Mutating an antibody Fv against a Thermosipho archease domain

The surface this antibody covers is a helix with acidic and nonpolar side chains, together with the strands and loops beside it. It belongs to an archease domain-containing protein from Thermosipho.

The target sequence, which may be one domain of that protein: MYREIDHTADIAFEIVNDTFLGLLEDILKIIHDTYKVENINCNIAKVQEYDIKENEDGVFDIVNDWIAAIELGYFPVKIEKDKKYKTTFCSYSKIEGETFKALTYHNLKIEKKANKLSIKVVFDI

The starting Fv: VH: QVQLVQSGAEVKKPGASVKVSCKAFGYTNTWHLIHWVRQAPGQGLEWVGWINMNSGETNYAQKFQGRVTMTRDTSISTAYMELSRLRSDDTAVYYCARSFTFILVLYIWGQGTMVTVSS VL: DIQMTQSPSSVSASVGDRVTIACRASESIDDELNWYQQRPGKAPQLLIYAASNLLSGVPSRFSGSGSGTDFTLTINSLQPEDFATYYCQQSYTSPVTFGGGTKLEIK

Co-folded model of the target and the binder:
């Protein structure tokens, strides 16, 4: 006798902010609060610039880049907009929390309500 | 979860050209490099170059300057490497591999494409 | 270009053995050295990045160490699936360069 073990689940968040950058900053905070990495070291920081559209595809691209970089030992510590969007990555020693496999396109849509932006994000875990 | 799938084996004569494709499946974007690395029979790994999937910018090993062209079609998540004026010593398995633009670790590899150059 | 020198070029060992493979860079690459495993007829696969960090899913019997110019890959308690060729690669500067490989064969 054996049974199937579920090893993939989804987790979803709804985010409301004034700006597109603010949506990204809130998603970064979700990642920070979920992964709970230790010993972030920014002495040798890495930077990725993005020339994206401020839409659902831009969110998808940037957030999945963050998830992938964490697997190679680089944690996204800051997202900012100068001329382009820019993520700063720093090294870290260990993940103490949970991780995401990917941000999915499932119900990924930015809506505007009362001069606020909202987005629902669904992660595979 | 991301997979790189390459086109099938090729047999070419000296002087001909070959074009190998590398298609990405899964959660993909364009904010990465596709590297091409070849391996002659019984030999080690030799870097050919990379293409930036977003910008189309390329960087080629000096040995291949003038004979290699790397291109991409972002609409189908596919990179291409074309090698011209083939010689018998170009016989090798050609791999594509993915890295970040800022971390040159080749963390996902295609299955390889055998290119045989014989007269 | 940074030259990467691997030794030995081949090693013969038995299941359960401990094996150490060396890689030396021609100039300092800090910790930006990666290890790949290539099983016969297969593409290389990343095992270790940044000298000592195991990629998720890589068995704990693999370990890496070193910094600067001298690096090692250690496999504790060899398993049948570990008989393969191992390559080091520096990612410190472009062009990236590979060591010549170390073929690990069953005794």

Everything said here about structure and binding comes from computational prediction, not measurement. Numbering runs sequentially along each chain. Binder residues are marked heavy or light, and each round is compared with the running best, initially the starting Fv.

Q: Round 1 is heavy F100K, in CDR-H3, where the phenylalanine lies against D65, A68, A69 and L72 of the target helix. Before it goes on the order sheet, is it predicted to hurt binding?

A: Yes, predicted binding suffers, and the mutation is dropped. The lysine forms a salt bridge with target D65, heavy W31 gains a hydrogen bond to the target E49 backbone, and heavy I103 reaches target L72. These gains apparently cannot repay the loss of a ring covering the nonpolar patch.

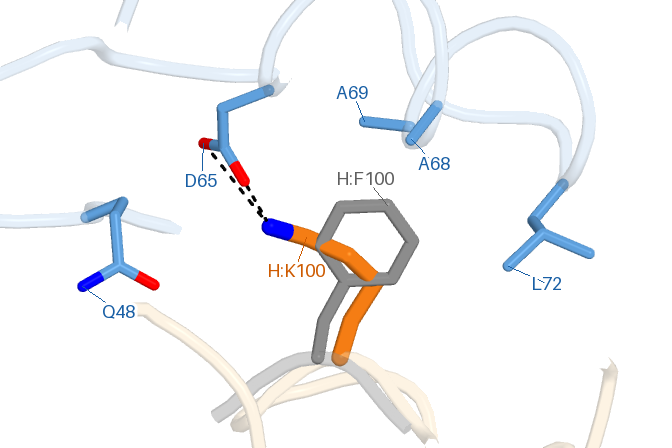
Heavy F100K, with the old side chain in gray, the new one in orange, and target Q48, D65, A68, A69 and L72 in blue. In every panel, a dashed line is a polar contact in that particular model; the text goes by what most predictions agree on, which may be fewer bonds.

Q: Suppose round 2 introduces heavy T28A+F100N. The threonine, in CDR-H1, grazes target D61, and the phenylalanine covers the helix. What would happen to binding?

A: It would probably weaken greatly, so the start remains the running best. No reliable bound arrangement emerges. A small, polar asparagine seems ill suited to alanines and leucine, but the two mutations cannot be judged separately.

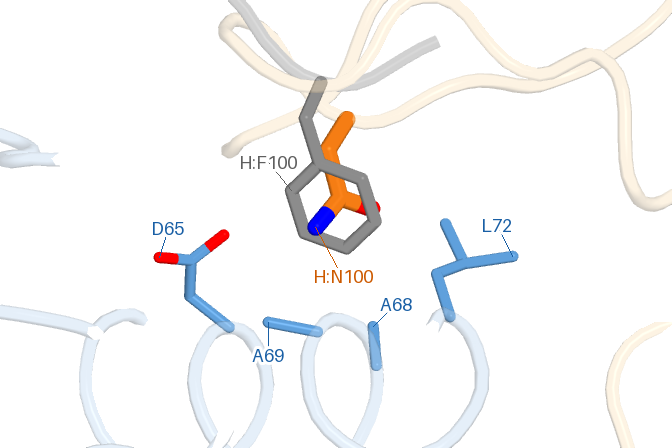
Heavy F100N beside target D65, A68, A69 and L72.

Q: Round 3 is heavy F102L, replacing a CDR-H3 ring that rests on target strand residues K46, Q48 and F89. Does this tend to improve or spoil binding?

A: It is predicted to spoil it badly and is not kept. The Fv cannot be placed with confidence. Leucine is also nonpolar, so hydrophobicity alone seems insufficient here.

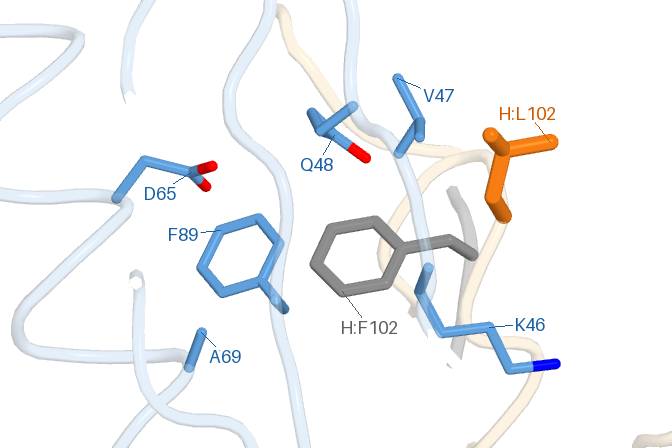
Heavy F102L with target K46, V47, Q48 and F89.

Q: What is the verdict on round 4, heavy F100S+F102M: a help, a hindrance or neither? The first ring contacts the target helix and the second its strands.

A: A large predicted hindrance, and the pair is discarded. There is no dependable complex to inspect. Removing both rings plausibly costs packing on both surfaces, though each mutation's share is unknown.

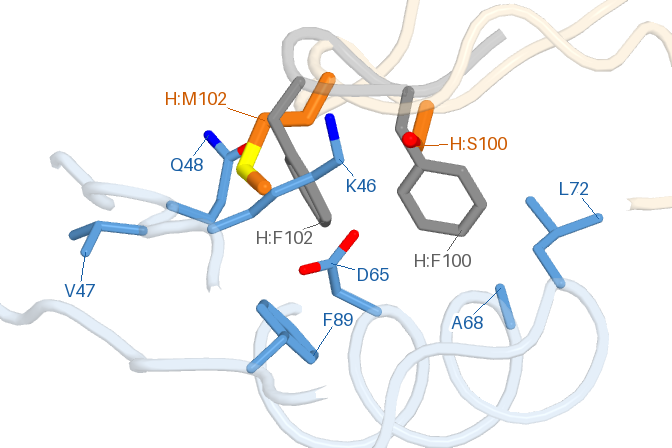
Heavy F100S+F102M among target K46, Q48, D65, A68, L72 and F89.

Q: Round 5 is heavy F100Y+V105I. The phenylalanine sits on the target helix, while the valine, also in CDR-H3, just brushes target L72. Should we expect the pair to hurt binding?

A: Yes, modelled binding suffers severely, and the running best stands. The placement is too uncertain to give contacts. Each mutation adds only a hydroxyl or a methyl, so crowding near target L72 is possible, but neither is tested alone.

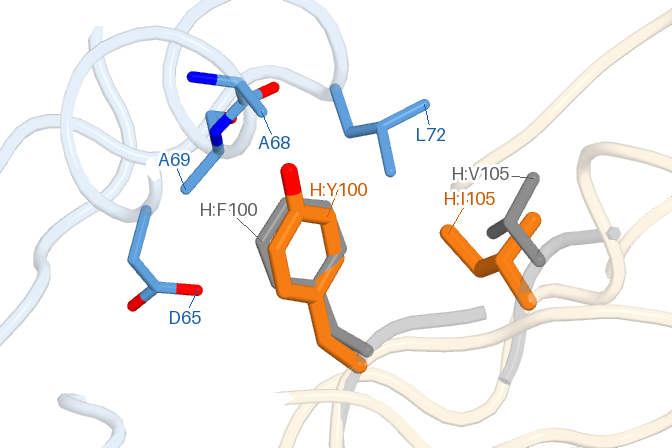
Heavy F100Y+V105I near target D65, A68, A69 and L72.

Q: Suppose round 6 brings in heavy F102R+V105I, replacing the ring on target K46, Q48 and F89 and the valine at the edge of target L72. What would binding do?

A: It would likely fall sharply, and neither mutation is retained. Again no trustworthy pose appears. Arginine could be repelled by target K46, although heavy V105I, shared with the previous round, may also contribute.

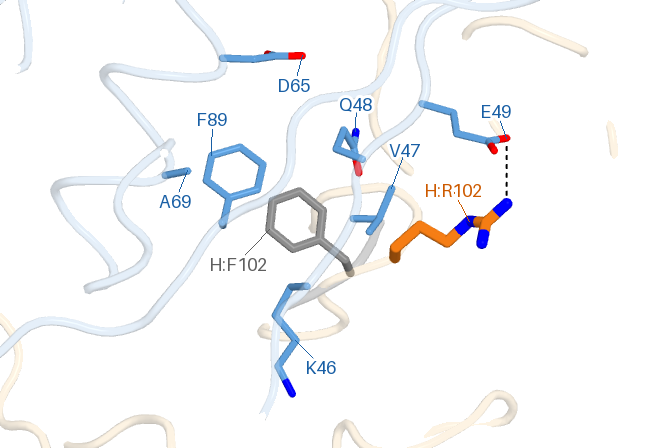
Heavy F102R with target K46, Q48, E49 and F89.

Q: Round 7 is heavy T28S, at the threonine that only skims target D61. Is that likely to improve binding or spoil it?

A: It improves predicted binding and becomes the running best. Heavy S28 hydrogen-bonds through its backbone to target D61. Heavy W31 leaves target D51 to pack against and hydrogen-bond with target D65, to which heavy H32 also bonds. Losing a methyl group may let CDR-H1 settle against the acidic side of the helix, so a small mutation can act through its neighbours.

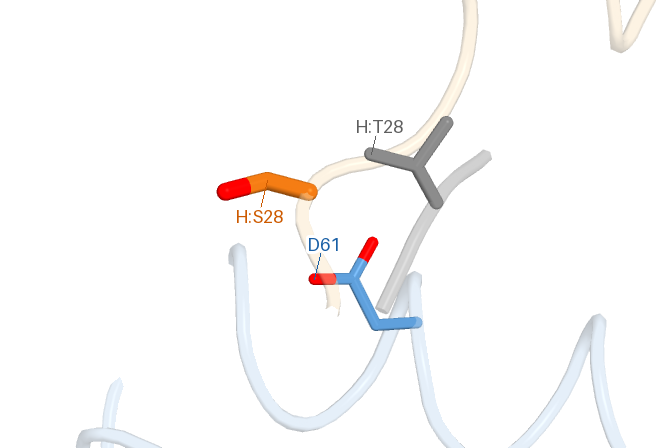
Heavy T28S beside target D61, with the old binder laid onto the new pose.

Q: Round 8 is heavy H32A, at the CDR-H1 histidine now hydrogen-bonded to target D65. Help, hindrance or neither?

A: A hindrance in the prediction, so the histidine stays. Alanine makes no consistent contact with the target. Its side chain cannot donate a hydrogen bond, which suggests that the bond to the carboxylate matters.

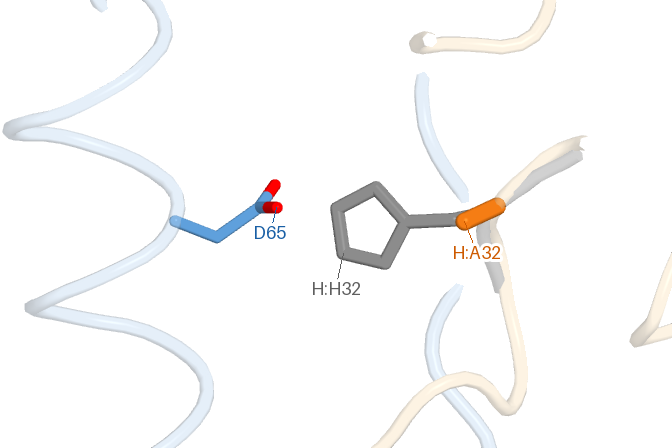
Heavy H32A beside target D65.

Q: Round 9 is heavy F100V, at the ring spanning target D65, A68, A69 and L72. Before we order it, does it hurt binding?

A: Yes, computed binding suffers greatly, and it is set aside. Valine keeps only target A68 and L72. Heavy S28 loses its bond to target D61, and heavy W31 loses its bond to target D65 and its packing on target Q48. Heavy N29, W31 and F102 gain contacts with target D61, D51 and A69, respectively. The full ring may both cover the helix and help position CDR-H1.

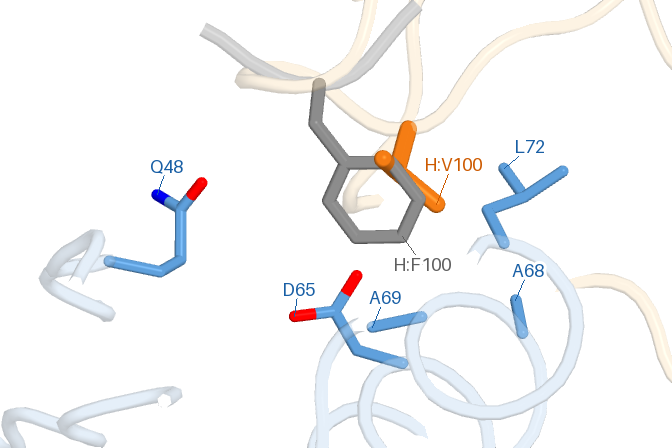
Heavy F100V with target Q48, D65, A68, A69 and L72.

Q: Suppose round 10 makes heavy F102L with heavy S28 present. The ring now contacts target K46, Y74 and F89. What would happen?

A: Binding would probably become much weaker, and the running best is unchanged. As in round 3, no convincing complex forms in the model. Leucine's branched shape may fit these strands poorly in either background.

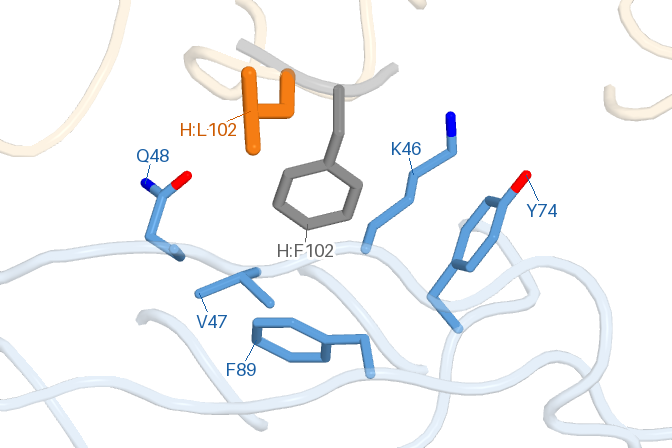
Heavy F102L among target K46, V47, Q48, Y74 and F89.

Q: Round 11 is heavy T101G, at a CDR-H3 threonine that at this stage has only glancing contact with target Q48. Does it tend to improve or spoil binding?

A: It is predicted to spoil it, so threonine remains. Glycine grazes target Q48 too, and the contacts do not explain the result. Extra loop flexibility is one possibility.

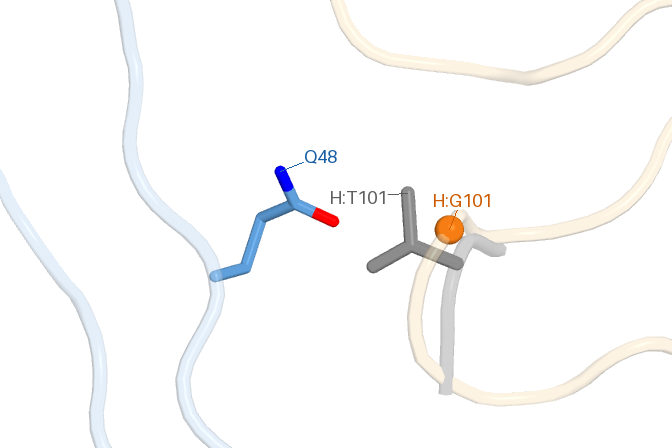
Heavy T101G next to target Q48.

Q: What is the verdict on round 12, heavy Y107L, where the CDR-H3 tyrosine leans on target L72?

A: A predicted hindrance, and it is not carried forward. Leucine still meets target L72, now joined by heavy V105, but heavy W31 loses its hold on target D65 and returns to target D51. The tyrosine may support the orientation that keeps CDR-H1 on the helix.

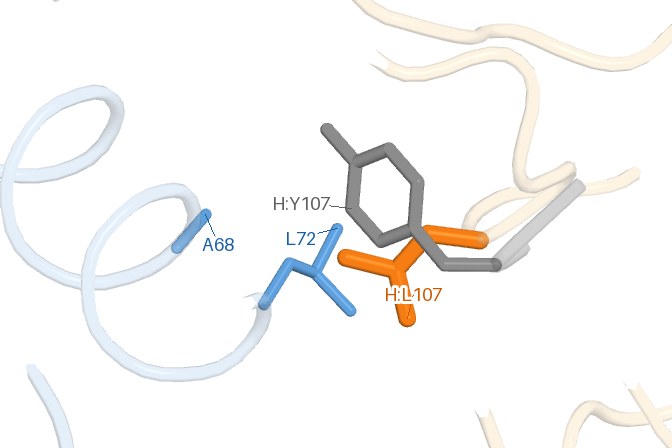
Heavy Y107L near target A68 and L72.

Q: Round 13 is light Y49R. This framework tyrosine hydrogen-bonds to the target E71 backbone and lies against target E71, L72 and G73. Would ordering it cost us binding?

A: No, it is predicted to help, and it joins heavy T28S in the running best. Arginine keeps the backbone bond and the contact with target L72. Light S56 gains a hydrogen bond to target E71, and heavy I103 packs against target L72. A flexible, positive side chain may suit this acidic helix end, although no salt bridge is seen.

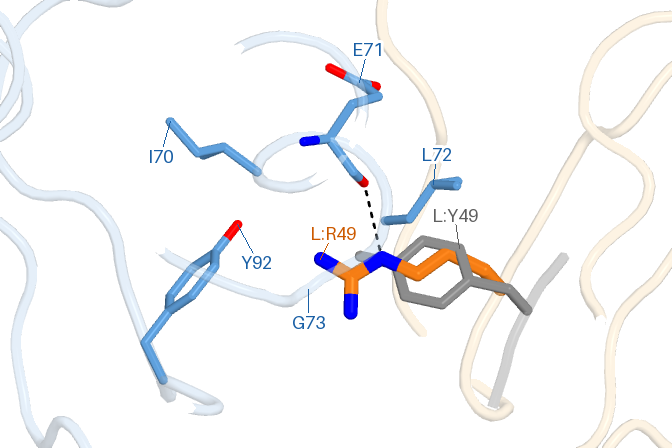
Light Y49R with target I70, E71, L72, G73 and Y92.

Q: Suppose round 14 introduces heavy Y27M+F102Q. The CDR-H1 tyrosine rests on target F60, D61 and N64, and the phenylalanine on target K46, Y74 and F89. What would happen to binding?

A: It would likely improve, and both mutations enter the running best. Methionine keeps contact with target D61. Glutamine lies along target K46 and V47 and hydrogen-bonds to the latter's backbone. Heavy S28 also reaches target D57, heavy N29 adds a backbone bond to target D61, and heavy F100 meets target Q48. The amide may replace ring packing with a strand hydrogen bond that leucine's side chain cannot offer, but the gain belongs to the pair.

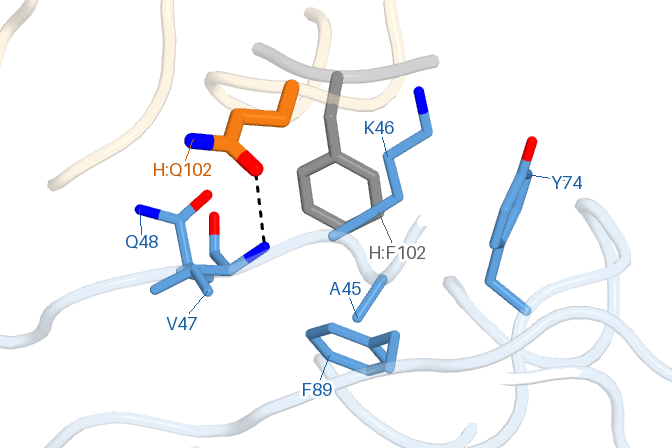
Heavy F102Q among target K46, V47, Q48, Y74 and F89.

The best design overall carries heavy Y27M+T28S+F102Q and light Y49R. Its predicted binding is far better than the start's, and its interface is modelled with confidence.

Its sequence: VH: QVQLVQSGAEVKKPGASVKVSCKAFGMSNTWHLIHWVRQAPGQGLEWVGWINMNSGETNYAQKFQGRVTMTRDTSISTAYMELSRLRSDDTAVYYCARSFTQILVLYIWGQGTMVTVSS VL: DIQMTQSPSSVSASVGDRVTIACRASESIDDELNWYQQRPGKAPQLLIRAASNLLSGVPSRFSGSGSGTDFTLTINSLQPEDFATYYCQQSYTSPVTFGGGTKLEIK

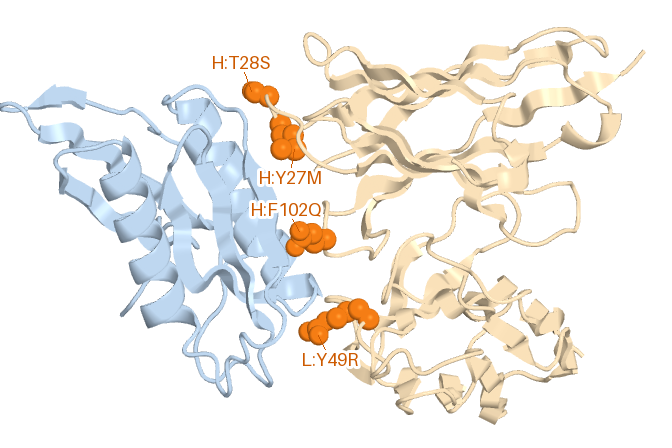
The whole final complex, with the target in pale blue, the binder in pale orange, and side chains that differ from the start as orange spheres.

The predictions favor phenylalanine at heavy 100 over target A68, A69 and L72, with heavy I103, V105 and Y107 gathered around that leucine. On the acidic side of the helix they favor hydrogen bonds, from heavy S28 and N29 to target D61 and from heavy W31 and H32 to target D65. At the helix end, they prefer arginine to tyrosine at light 49. Along the strands, heavy 102 does well as phenylalanine or, paired with heavy M27, as a glutamine that reaches the target backbone.

They disfavor lysine or valine at heavy 100, leucine at heavy 102 or 107, alanine at heavy 32 and glycine at heavy 101. The other replacements tried at heavy 100 and 102, like heavy T28A and V105I, fare poorly but appear only in pairs. Overall, the models favor keeping the nonpolar helix patch covered and placing hydrogen bonds around it.